The target is the acyl carrier protein of Sporadotrichida. Its site is a largely helical surface where acidic side chains surround a patch of hydrophobic ones.

Target sequence: MVRHDGEYYADPMNVSERFIRLVALHDNVKDPSAVTLKSSFDQLHLNSLDISEILLAAEREFDLEISDDDCESFHSVNDVVEFLVRNFHTK

Starting antibody Fv: VH: EVQLVESGGGLVQPGGSLRLSCAASGFTFSNAYMSWVRQAPGKGLEWVANINRDGSEKYYLDSLKGRFTISRDNAKNSLYLQMNSLRAEDTAVYYCARYRVMRGHRFDPWGQGTLVTVSS VL: DIQMTQSPSSLSASVGDRVTITCRASQGIKIFLAWYQQKPGKAPKLLLYAASRLQSGVPSRFSGSGSGTDFTLTISSLQPEDFATYYCQQGFQPPWTFGQGTKVEIK

Computed backbone of the complex, before any changes:
Amino acid sequence: MVRHDGEYYADPMNVSERFIRLVALHDNVKDPSAVTLKSSFDQLHLNSLDISEILLAAEREFDLEISDDDCESFHSVNDVVEFLVRNFHTK
Amino acid sequence: EVQLVESGGGLVQPGGSLRLSCAASGFTFSNAYMSWVRQAPGKGLEWVANINRDGSEKYYLDSLKGRFTISRDNAKNSLYLQMNSLRAEDTAVYYCARYRVMRGHRFDPWGQGTLVTVSS
Amino acid sequence: DIQMTQSPSSLSASVGDRVTITCRASQGIKIFLAWYQQKPGKAPKLLLYAASRLQSGVPSRFSGSGSGTDFTLTISSLQPEDFATYYCQQGFQPPWTFGQGTKVEIK
Repeated sequence: MVRHDGEYYADPMNVSERFIRLVALHDNVKDPSAVTLKSSFDQLHLNSLDISEILLAAEREFDLEISDDDCESFHSVNDVVEFLVRNFHTK
Repeated sequence: EVQLVESGGGLVQPGGSLRLSCAASGFTFSNAYMSWVRQAPGKGLEWVANINRDGSEKYYLDSLKGRFTISRDNAKNSLYLQMNSLRAEDTAVYYCARYRVMRGHRFDPWGQGTLVTVSS
Repeated sequence: DIQMTQSPSSLSASVGDRVTITCRASQGIKIFLAWYQQKPGKAPKLLLYAASRLQSGVPSRFSGSGSGTDFTLTISSLQPEDFATYYCQQGFQPPWTFGQGTKVEIK
């Protein structure tokens, strides 16, 4: 994240790295090294509650709220990263 | 406005069958997980069954498995519950509900329910 | 199966009272608890989910807290329309089980 005179800029690579870390650290991710932007939550064998815990961690990490409809739309790591880049930057 | 309207309830003898229907409107039904939840008169709530968006995955309360079948017809925006081999303890108001999975499995919104009475 | 136990089973209260209802799970459910309100002859209405997250359209006098096994629903200032039965429900592990209910009656 880059700070510039009262503005916050989301660095997409920083957002990607931070969110991938949240996914990789989750208790039910069996192979943390397999987590990439291309990973689907199904490929990682994460159920809806695992994803919910990860998204709650993302809300804390990025200090934002994710609506229920947005939560239901996420199928992959990249889906969430794209959302985070759009919404974290706009703050 | 989101609406869920159940129908098909009534009086049936033990061992009989009933098919409940739920007509949905006000949301994209084919994108929604759906559920049946029941409430015996004067009693609490009991989950019955869930179905995923395309109907390929169905889940039941263990005691009802084999007697009850949940299904959906996305072209008709309709949810169904086929109830066979009915027993007195199946007497309840049956609610159709949209089933949410993210941030905890839960039910919102609910229909107004249809009463099923199983009695001799 | 995860059993959900509510306390009290009933209570009497006056308009303006602060009301607290508790719900205990027989094993840990993290934060995956929902609260419902049901009035006689009506379907349940979702109030809160994920322990403390307020459903859209629900008045802010309703709040929830807890994690693990112990959860509370609080109504900060009871209104006439809040006289109803309240149910908790765990959304962590199937089968999805409900508490036995807490009836809130007018004093």

Binder residues carry H: for the heavy chain or L: for the light chain, and target residues have no prefix. Numbering is sequential along each chain. All structures and binding effects here are inferred by computation, and none has been observed in an experiment.

The site's nonpolar residues are L49, I51, L55, L56, I66 and C71, and its acids include E53, E59, D68, D69 and E72. The starting design meets them mainly through CDR-H3 and the light-chain loops. Each step mutates the incumbent, the best design so far, and is compared with it.

Step 1 pairs H:R100G with L:K30V and is predicted to destabilize the complex severely. In the incumbent, H:R100 forms salt bridges with D69 and E72, and L:K30 forms one with E53. The variant has no reliable bound structure. Removing two positive charges from an acidic interface is the likely cause, though their shares cannot be separated.

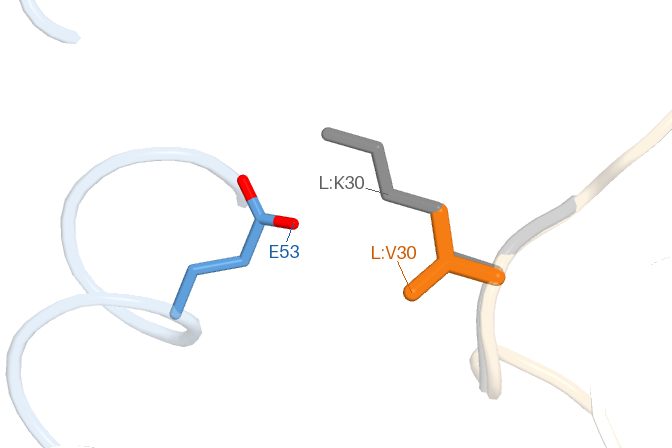
L:K30V near E53, overlaid on the incumbent's pose, with the old side chain in gray, the new one in orange and the target in blue. In every panel, a dashed line is a polar contact in that particular model; the text follows the consensus of the predictions, so the two can differ.

In step 2, H:R98Y and L:G91N give a design predicted to bind more weakly. H:R98 only grazes E72, as L:G91 does L49, and the variant cannot be placed with confidence. Such faint contacts do not explain the loss.

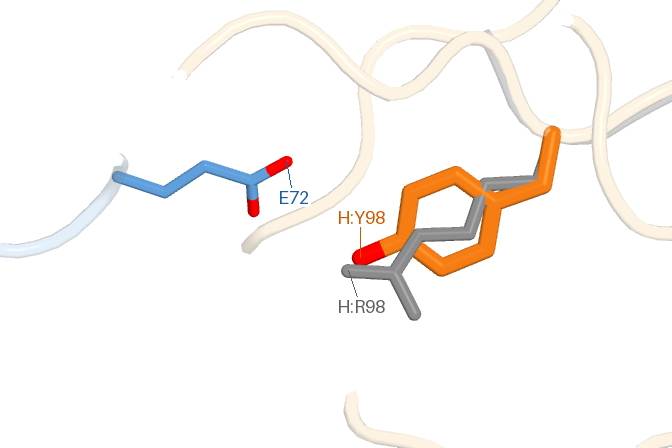
H:R98Y near E72, overlaid on the incumbent's pose.

Step 3, H:V101I with L:F92W, is predicted to destabilize the complex. The isoleucine stays at the fringe of S48 and L49 and just reaches E72, while the tryptophan rests on L49 as the phenylalanine does. The added bulk brings little new packing, and neighbouring H:R100 loses its salt bridge with E72, which may account for the result.

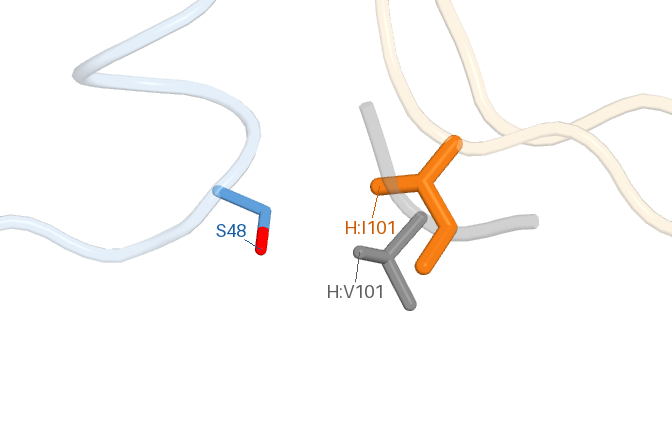
H:V101I beside S48.

Much weaker binding is predicted for step 4, which combines H:M102T and H:R106Y. H:M102 lies against S48, I51, C71 and E72, and H:R106 pairs with D68. No dependable pose emerges for the variant. Threonine may be too short to cover the methionine's patch, and tyrosine has no charge to offer D68.

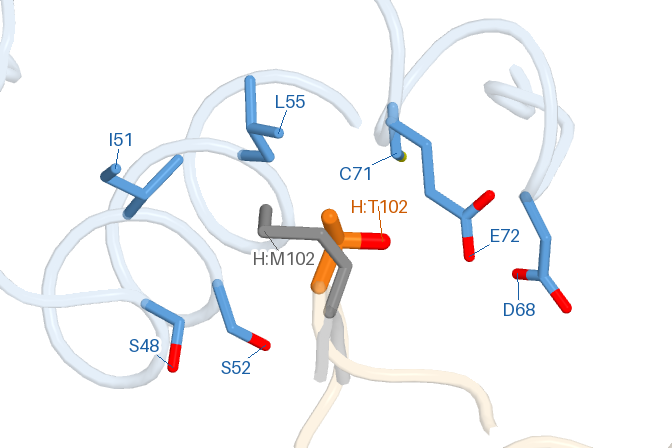
H:M102T among S48, I51, C71 and E72.

Step 5 makes the single mutation H:G104Y, which is predicted to destabilize the complex greatly. The glycine only brushes L49, yet with tyrosine the binding mode becomes uncertain. There may be no room for a ring here, or CDR-H3 may need a backbone shape that glycine adopts easily.

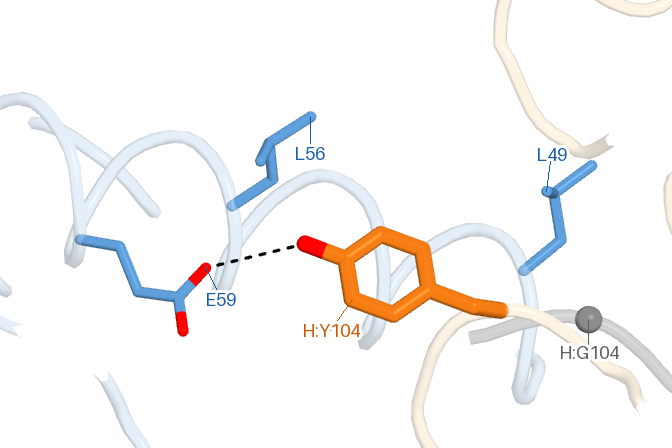
H:G104Y with L49, L56 and E59.

With H:R100S and L:F92D, the step 6 design is predicted to bind far more weakly. Serine cannot keep the arginine's salt bridges to D69 and E72, and aspartate replaces a ring lying on L49 with a negative charge near an acidic surface. Either could explain why the variant finds no convincing pose.

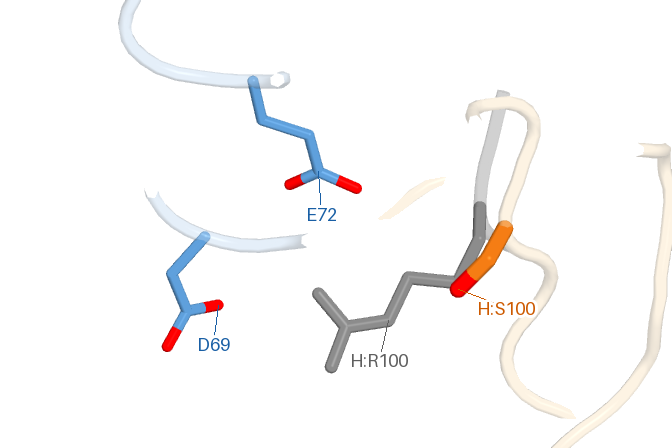
H:R100S near D69 and E72.

Step 7 introduces H:R103F and L:I31T, which together are predicted to stabilize the complex and are carried forward. H:R103 forms salt bridges with E59 and D68, donates a hydrogen bond to the I66 backbone and touches C71. Phenylalanine keeps the position's backbone hydrogen bond to S52 and settles among S52, L55, L56, I66 and C71. L:T31 retains little of the isoleucine's contact with L56. Elsewhere, H:R100 loses both salt bridges and H:M102 loses contact with E72. A ring filling this nonpolar hollow plausibly outweighs those losses, although neither mutation is tested alone.

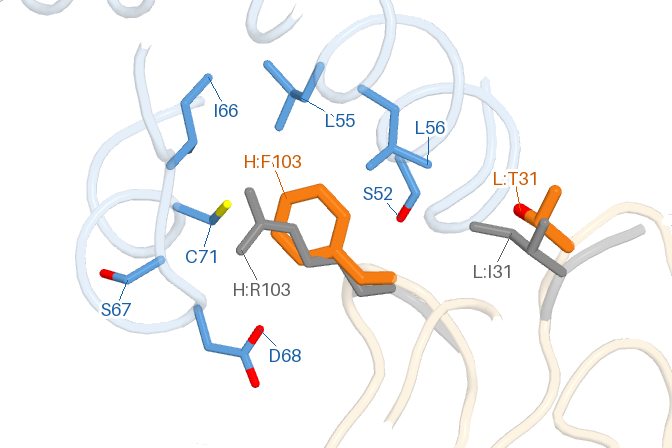
H:R103F and L:I31T with S52, L55, L56, I66 and C71.

L:F32L, in step 8, is predicted to weaken binding sharply. The phenylalanine spans L49, S52 and E53, and the leucine variant has no well-defined placement. Leucine is also hydrophobic, so the breadth and flatness of the ring appear to matter on this helix face.

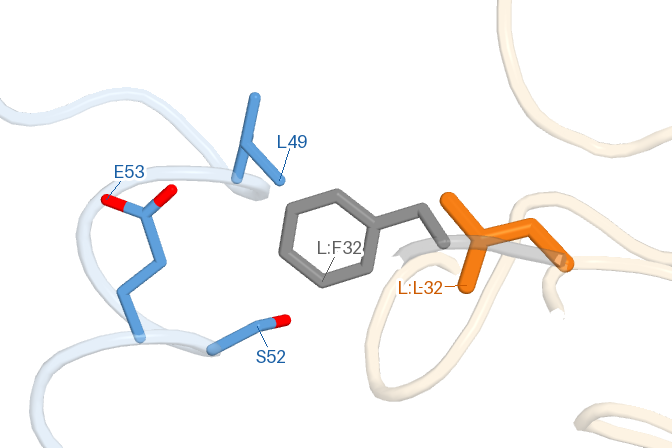
L:F32L against L49, S52 and E53.

Step 9, L:K30G, is predicted to destabilize the complex. The lysine lies along E53 and forms a salt bridge with it, whereas glycine makes no lasting contact with the target. This lone mutation suggests that the pairing is useful, and that its removal contributes to the result of step 1.

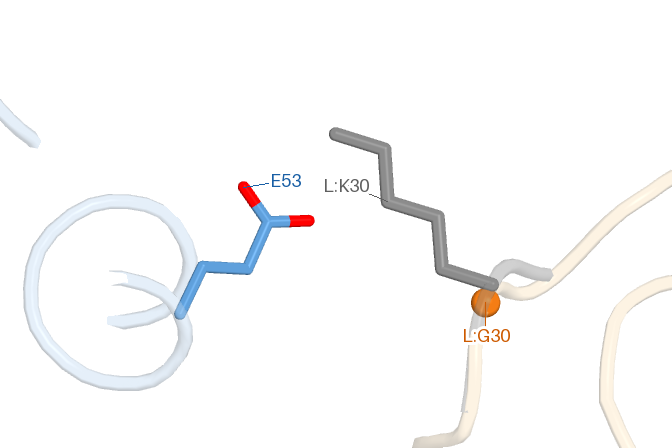
L:K30G beside E53.

In step 10, L:F32W yields a design predicted to bind more tightly, and it becomes the incumbent. Tryptophan keeps the contacts with L49, S52 and E53 and extends to L56, so the larger ring probably helps by covering more of the helix. The heavy chain also adjusts. H:V101 now rests against S48 and hydrogen-bonds to it through its backbone, and E72 exchanges its salt bridge with H:R53 for one with H:R98.

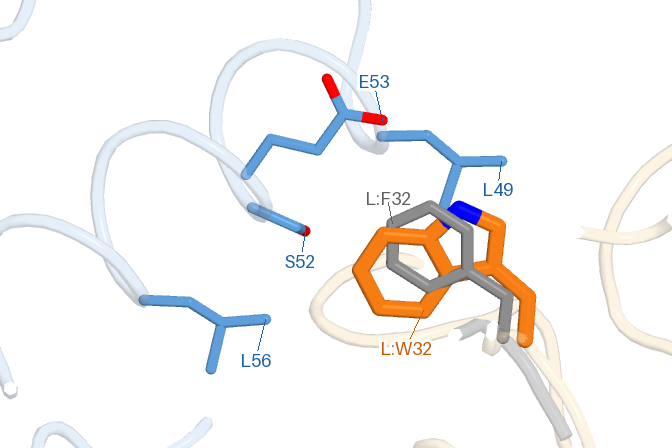
L:F32W against L49, S52, E53 and L56.

Step 11 combines H:F103M with L:K30I and is predicted to destabilize the complex strongly. It removes both the ring seated among S52, L55, L56 and C71 and the salt bridge to E53, leaving no trustworthy pose. Step 9 already implicates the lysine. A flexible methionine may also fill the hollow less well, but that effect is not isolated.

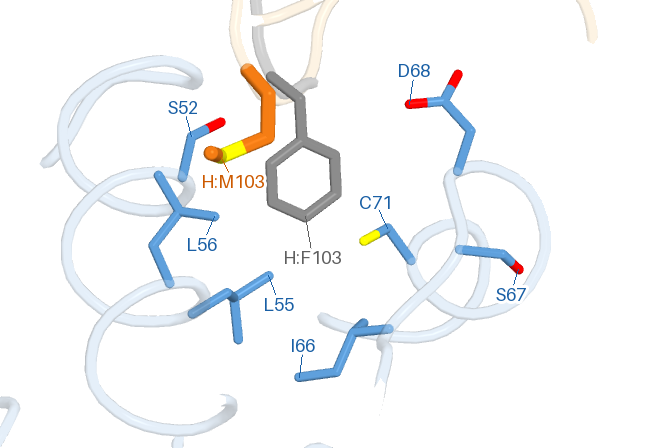
H:F103M among S52, L55, L56 and C71, overlaid on the incumbent's pose.

H:R98W, in step 12, leaves predicted binding about the same, and the incumbent stays. The arginine's salt bridge with E72 disappears, and tryptophan makes no persistent contact in its place, so that bridge seems dispensable. Tolerance of a ring here also casts some suspicion on L:G91N in step 2, though both the ring and the background differ.

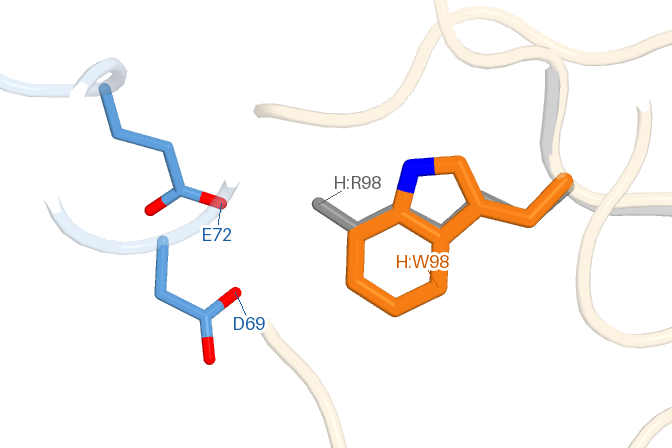
H:R98W near D69 and E72.

The step 13 design, with H:F103H and L:G91P, is predicted to bind much more weakly. Histidine leaves the phenylalanine's hollow, hydrogen-bonds to E59 and lies against E59 and E65. Proline loses the glycine's faint contact with L49. The whole binder shifts: H:N31 and H:R53 engage E72 and H:Y33 meets S48, while H:V101 lets go of S48 and H:R98 of E72. The more polar ring may prefer the acidic rim, or proline may reshape CDR-L3.

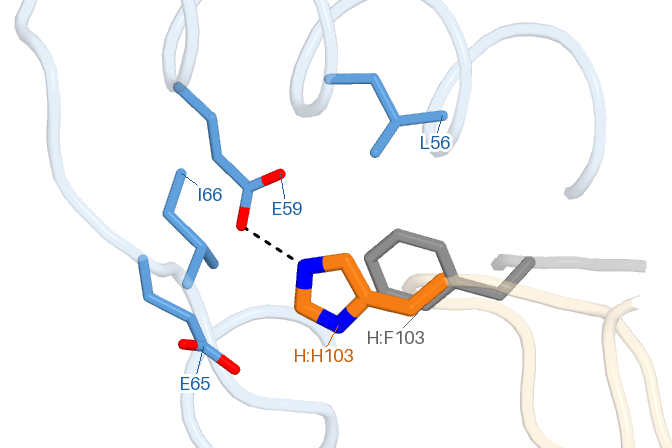
H:F103H with L56, E59, E65 and I66, with the incumbent overlaid on the variant's pose.

Step 14 brings H:M102D and H:H105F, and a large destabilization is predicted. In the incumbent, H:M102 covers S48, I51, S52 and C71, while H:H105 hydrogen-bonds to S48 and leans on L49. The variant's position is unresolved. Aspartate would put a negative charge on a partly nonpolar patch close to D68 and E72, and phenylalanine cannot make the histidine's hydrogen bond.

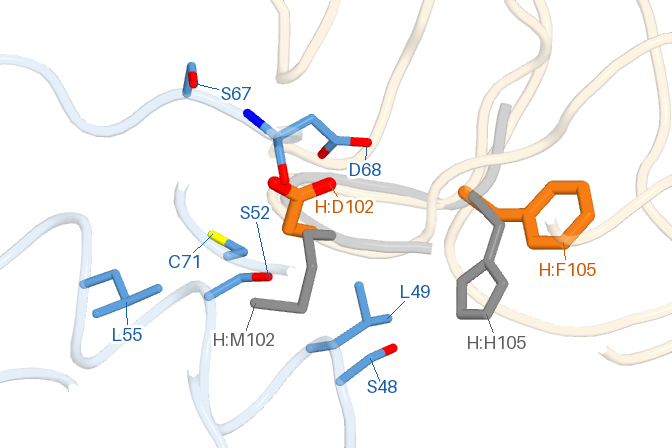
H:M102D and H:H105F with S48, L49, S52, D68 and C71, overlaid on the incumbent's pose.

Step 15 repeats H:G104Y on the present incumbent, and the variant is again predicted to bind far more weakly. Glycine still only skims L49, and tyrosine again leaves no credible pose. The same result in two backgrounds points to a constraint of space or loop shape.

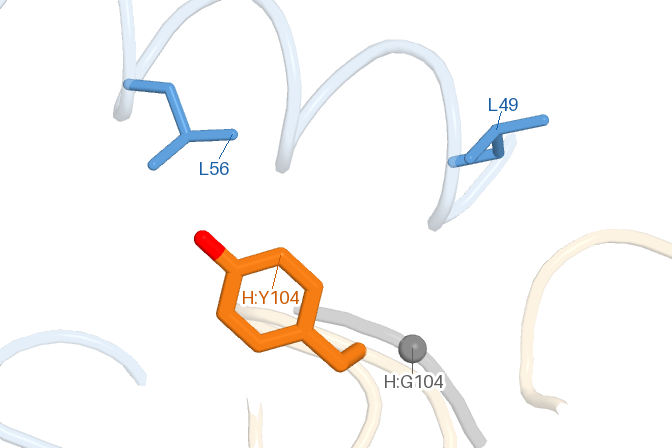
H:G104Y near L49 and L56.

In step 16, H:M102F and L:Y49N are predicted to stabilize the complex, and both pass into the incumbent. Phenylalanine keeps the methionine's contacts with S48, I51 and C71 and trades S52 for E72, while H:R100 regains a salt bridge with E72. The framework residue L:Y49 contacts D68 in the starting design but has no steady partner by this stage, and neither does asparagine. The contacts therefore suggest that a rigid ring suits this patch, although a contribution from the light chain cannot be excluded.

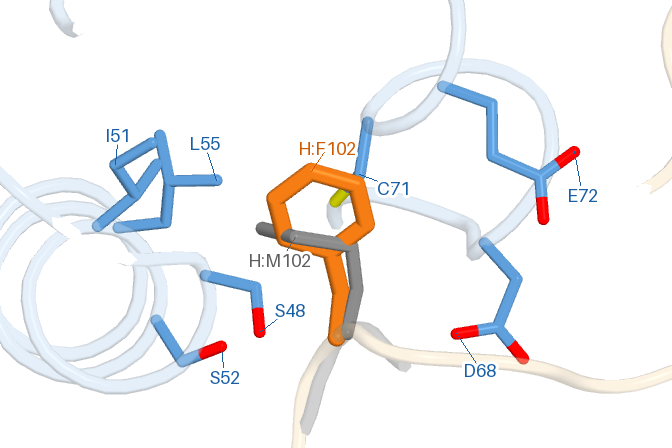
H:M102F among S48, I51, S52, C71 and E72.

Step 17 joins H:G104Y to H:R106Y and is predicted to weaken binding greatly. It replaces the glycine beside L49 and the arginine paired with D68, and the complex cannot be modelled reliably. H:G104Y behaves this way alone, so the result says little about tyrosine at H:106.

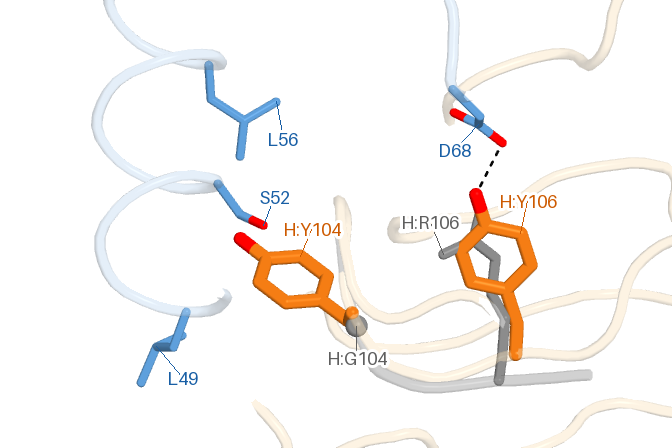
H:G104Y and H:R106Y with L49, S52, L56 and D68.

With H:R106Q in step 18, predicted stability is essentially unchanged, and the mutation is not kept. Glutamine only grazes D68, where arginine forms a salt bridge, and H:H105 loses its hydrogen bond to S48. Neither interaction appears essential, perhaps because water competes for these polar groups. This hints that the mutations at H:102 matter in steps 4 and 14.

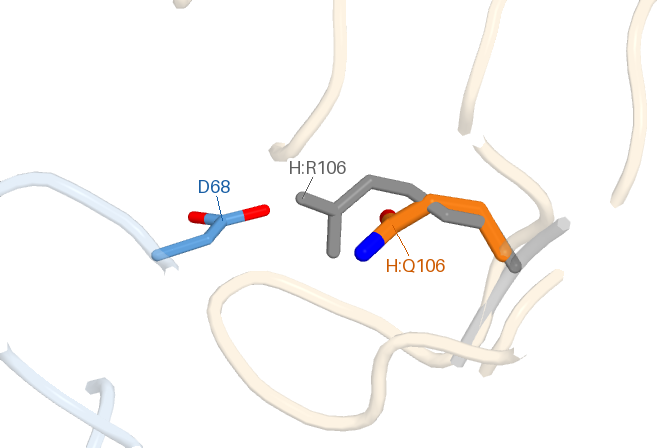
H:R106Q beside D68.

The best design overall is that of step 16, carrying H:M102F, H:R103F, L:I31T, L:F32W and L:Y49N. It is predicted to bind far more tightly than the starting design, and its interface is modelled with confidence.

Final sequence: VH: EVQLVESGGGLVQPGGSLRLSCAASGFTFSNAYMSWVRQAPGKGLEWVANINRDGSEKYYLDSLKGRFTISRDNAKNSLYLQMNSLRAEDTAVYYCARYRVFFGHRFDPWGQGTLVTVSS VL: DIQMTQSPSSLSASVGDRVTITCRASQGIKTWLAWYQQKPGKAPKLLLNAASRLQSGVPSRFSGSGSGTDFTLTISSLQPEDFATYYCQQGFQPPWTFGQGTKVEIK

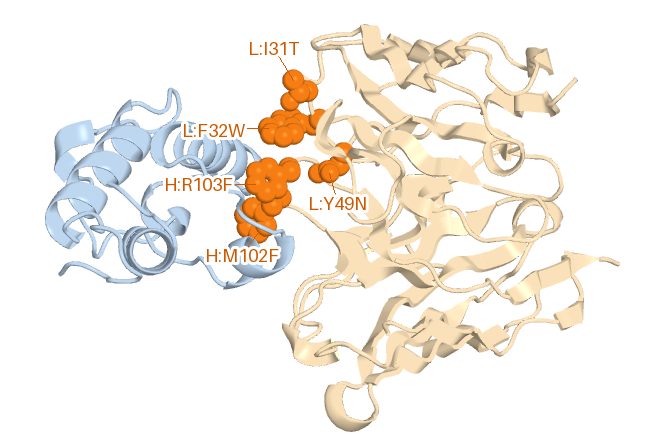
The final complex, with the target in pale blue, the binder in pale orange and the side chains that differ from the start as orange spheres.

Against this target, the predictions favor aromatic side chains on the nonpolar centre of the site. H:F102 covers S48, I51 and C71, H:F103 sits among S52, L55, L56 and C71, and L:W32 stretches from L49 to L56. Only the tryptophan's benefit is isolated by a single mutation. Backbone hydrogen bonds from H:V101 to S48 and from H:F103 to S52 accompany this packing.

Around that centre, the predictions favor positive charges facing the acids. The clearest case is L:K30 with E53. H:R100 pairs with D69 and E72 and seems worth keeping, though it is only replaced alongside other mutations and its bridges come and go. L:R53 pairs with E59 but is untested, while H:R98 and H:R106 each tolerate an uncharged replacement.

The predictions argue against tyrosine in place of H:G104, a smaller aliphatic residue at L:32 and loss of the lysine at L:30. On the less direct evidence of paired mutations, they also favor keeping glycine at L:91, avoiding small or polar substitutes at H:102 and H:103, and adding no negative charge to the face that meets this acidic site.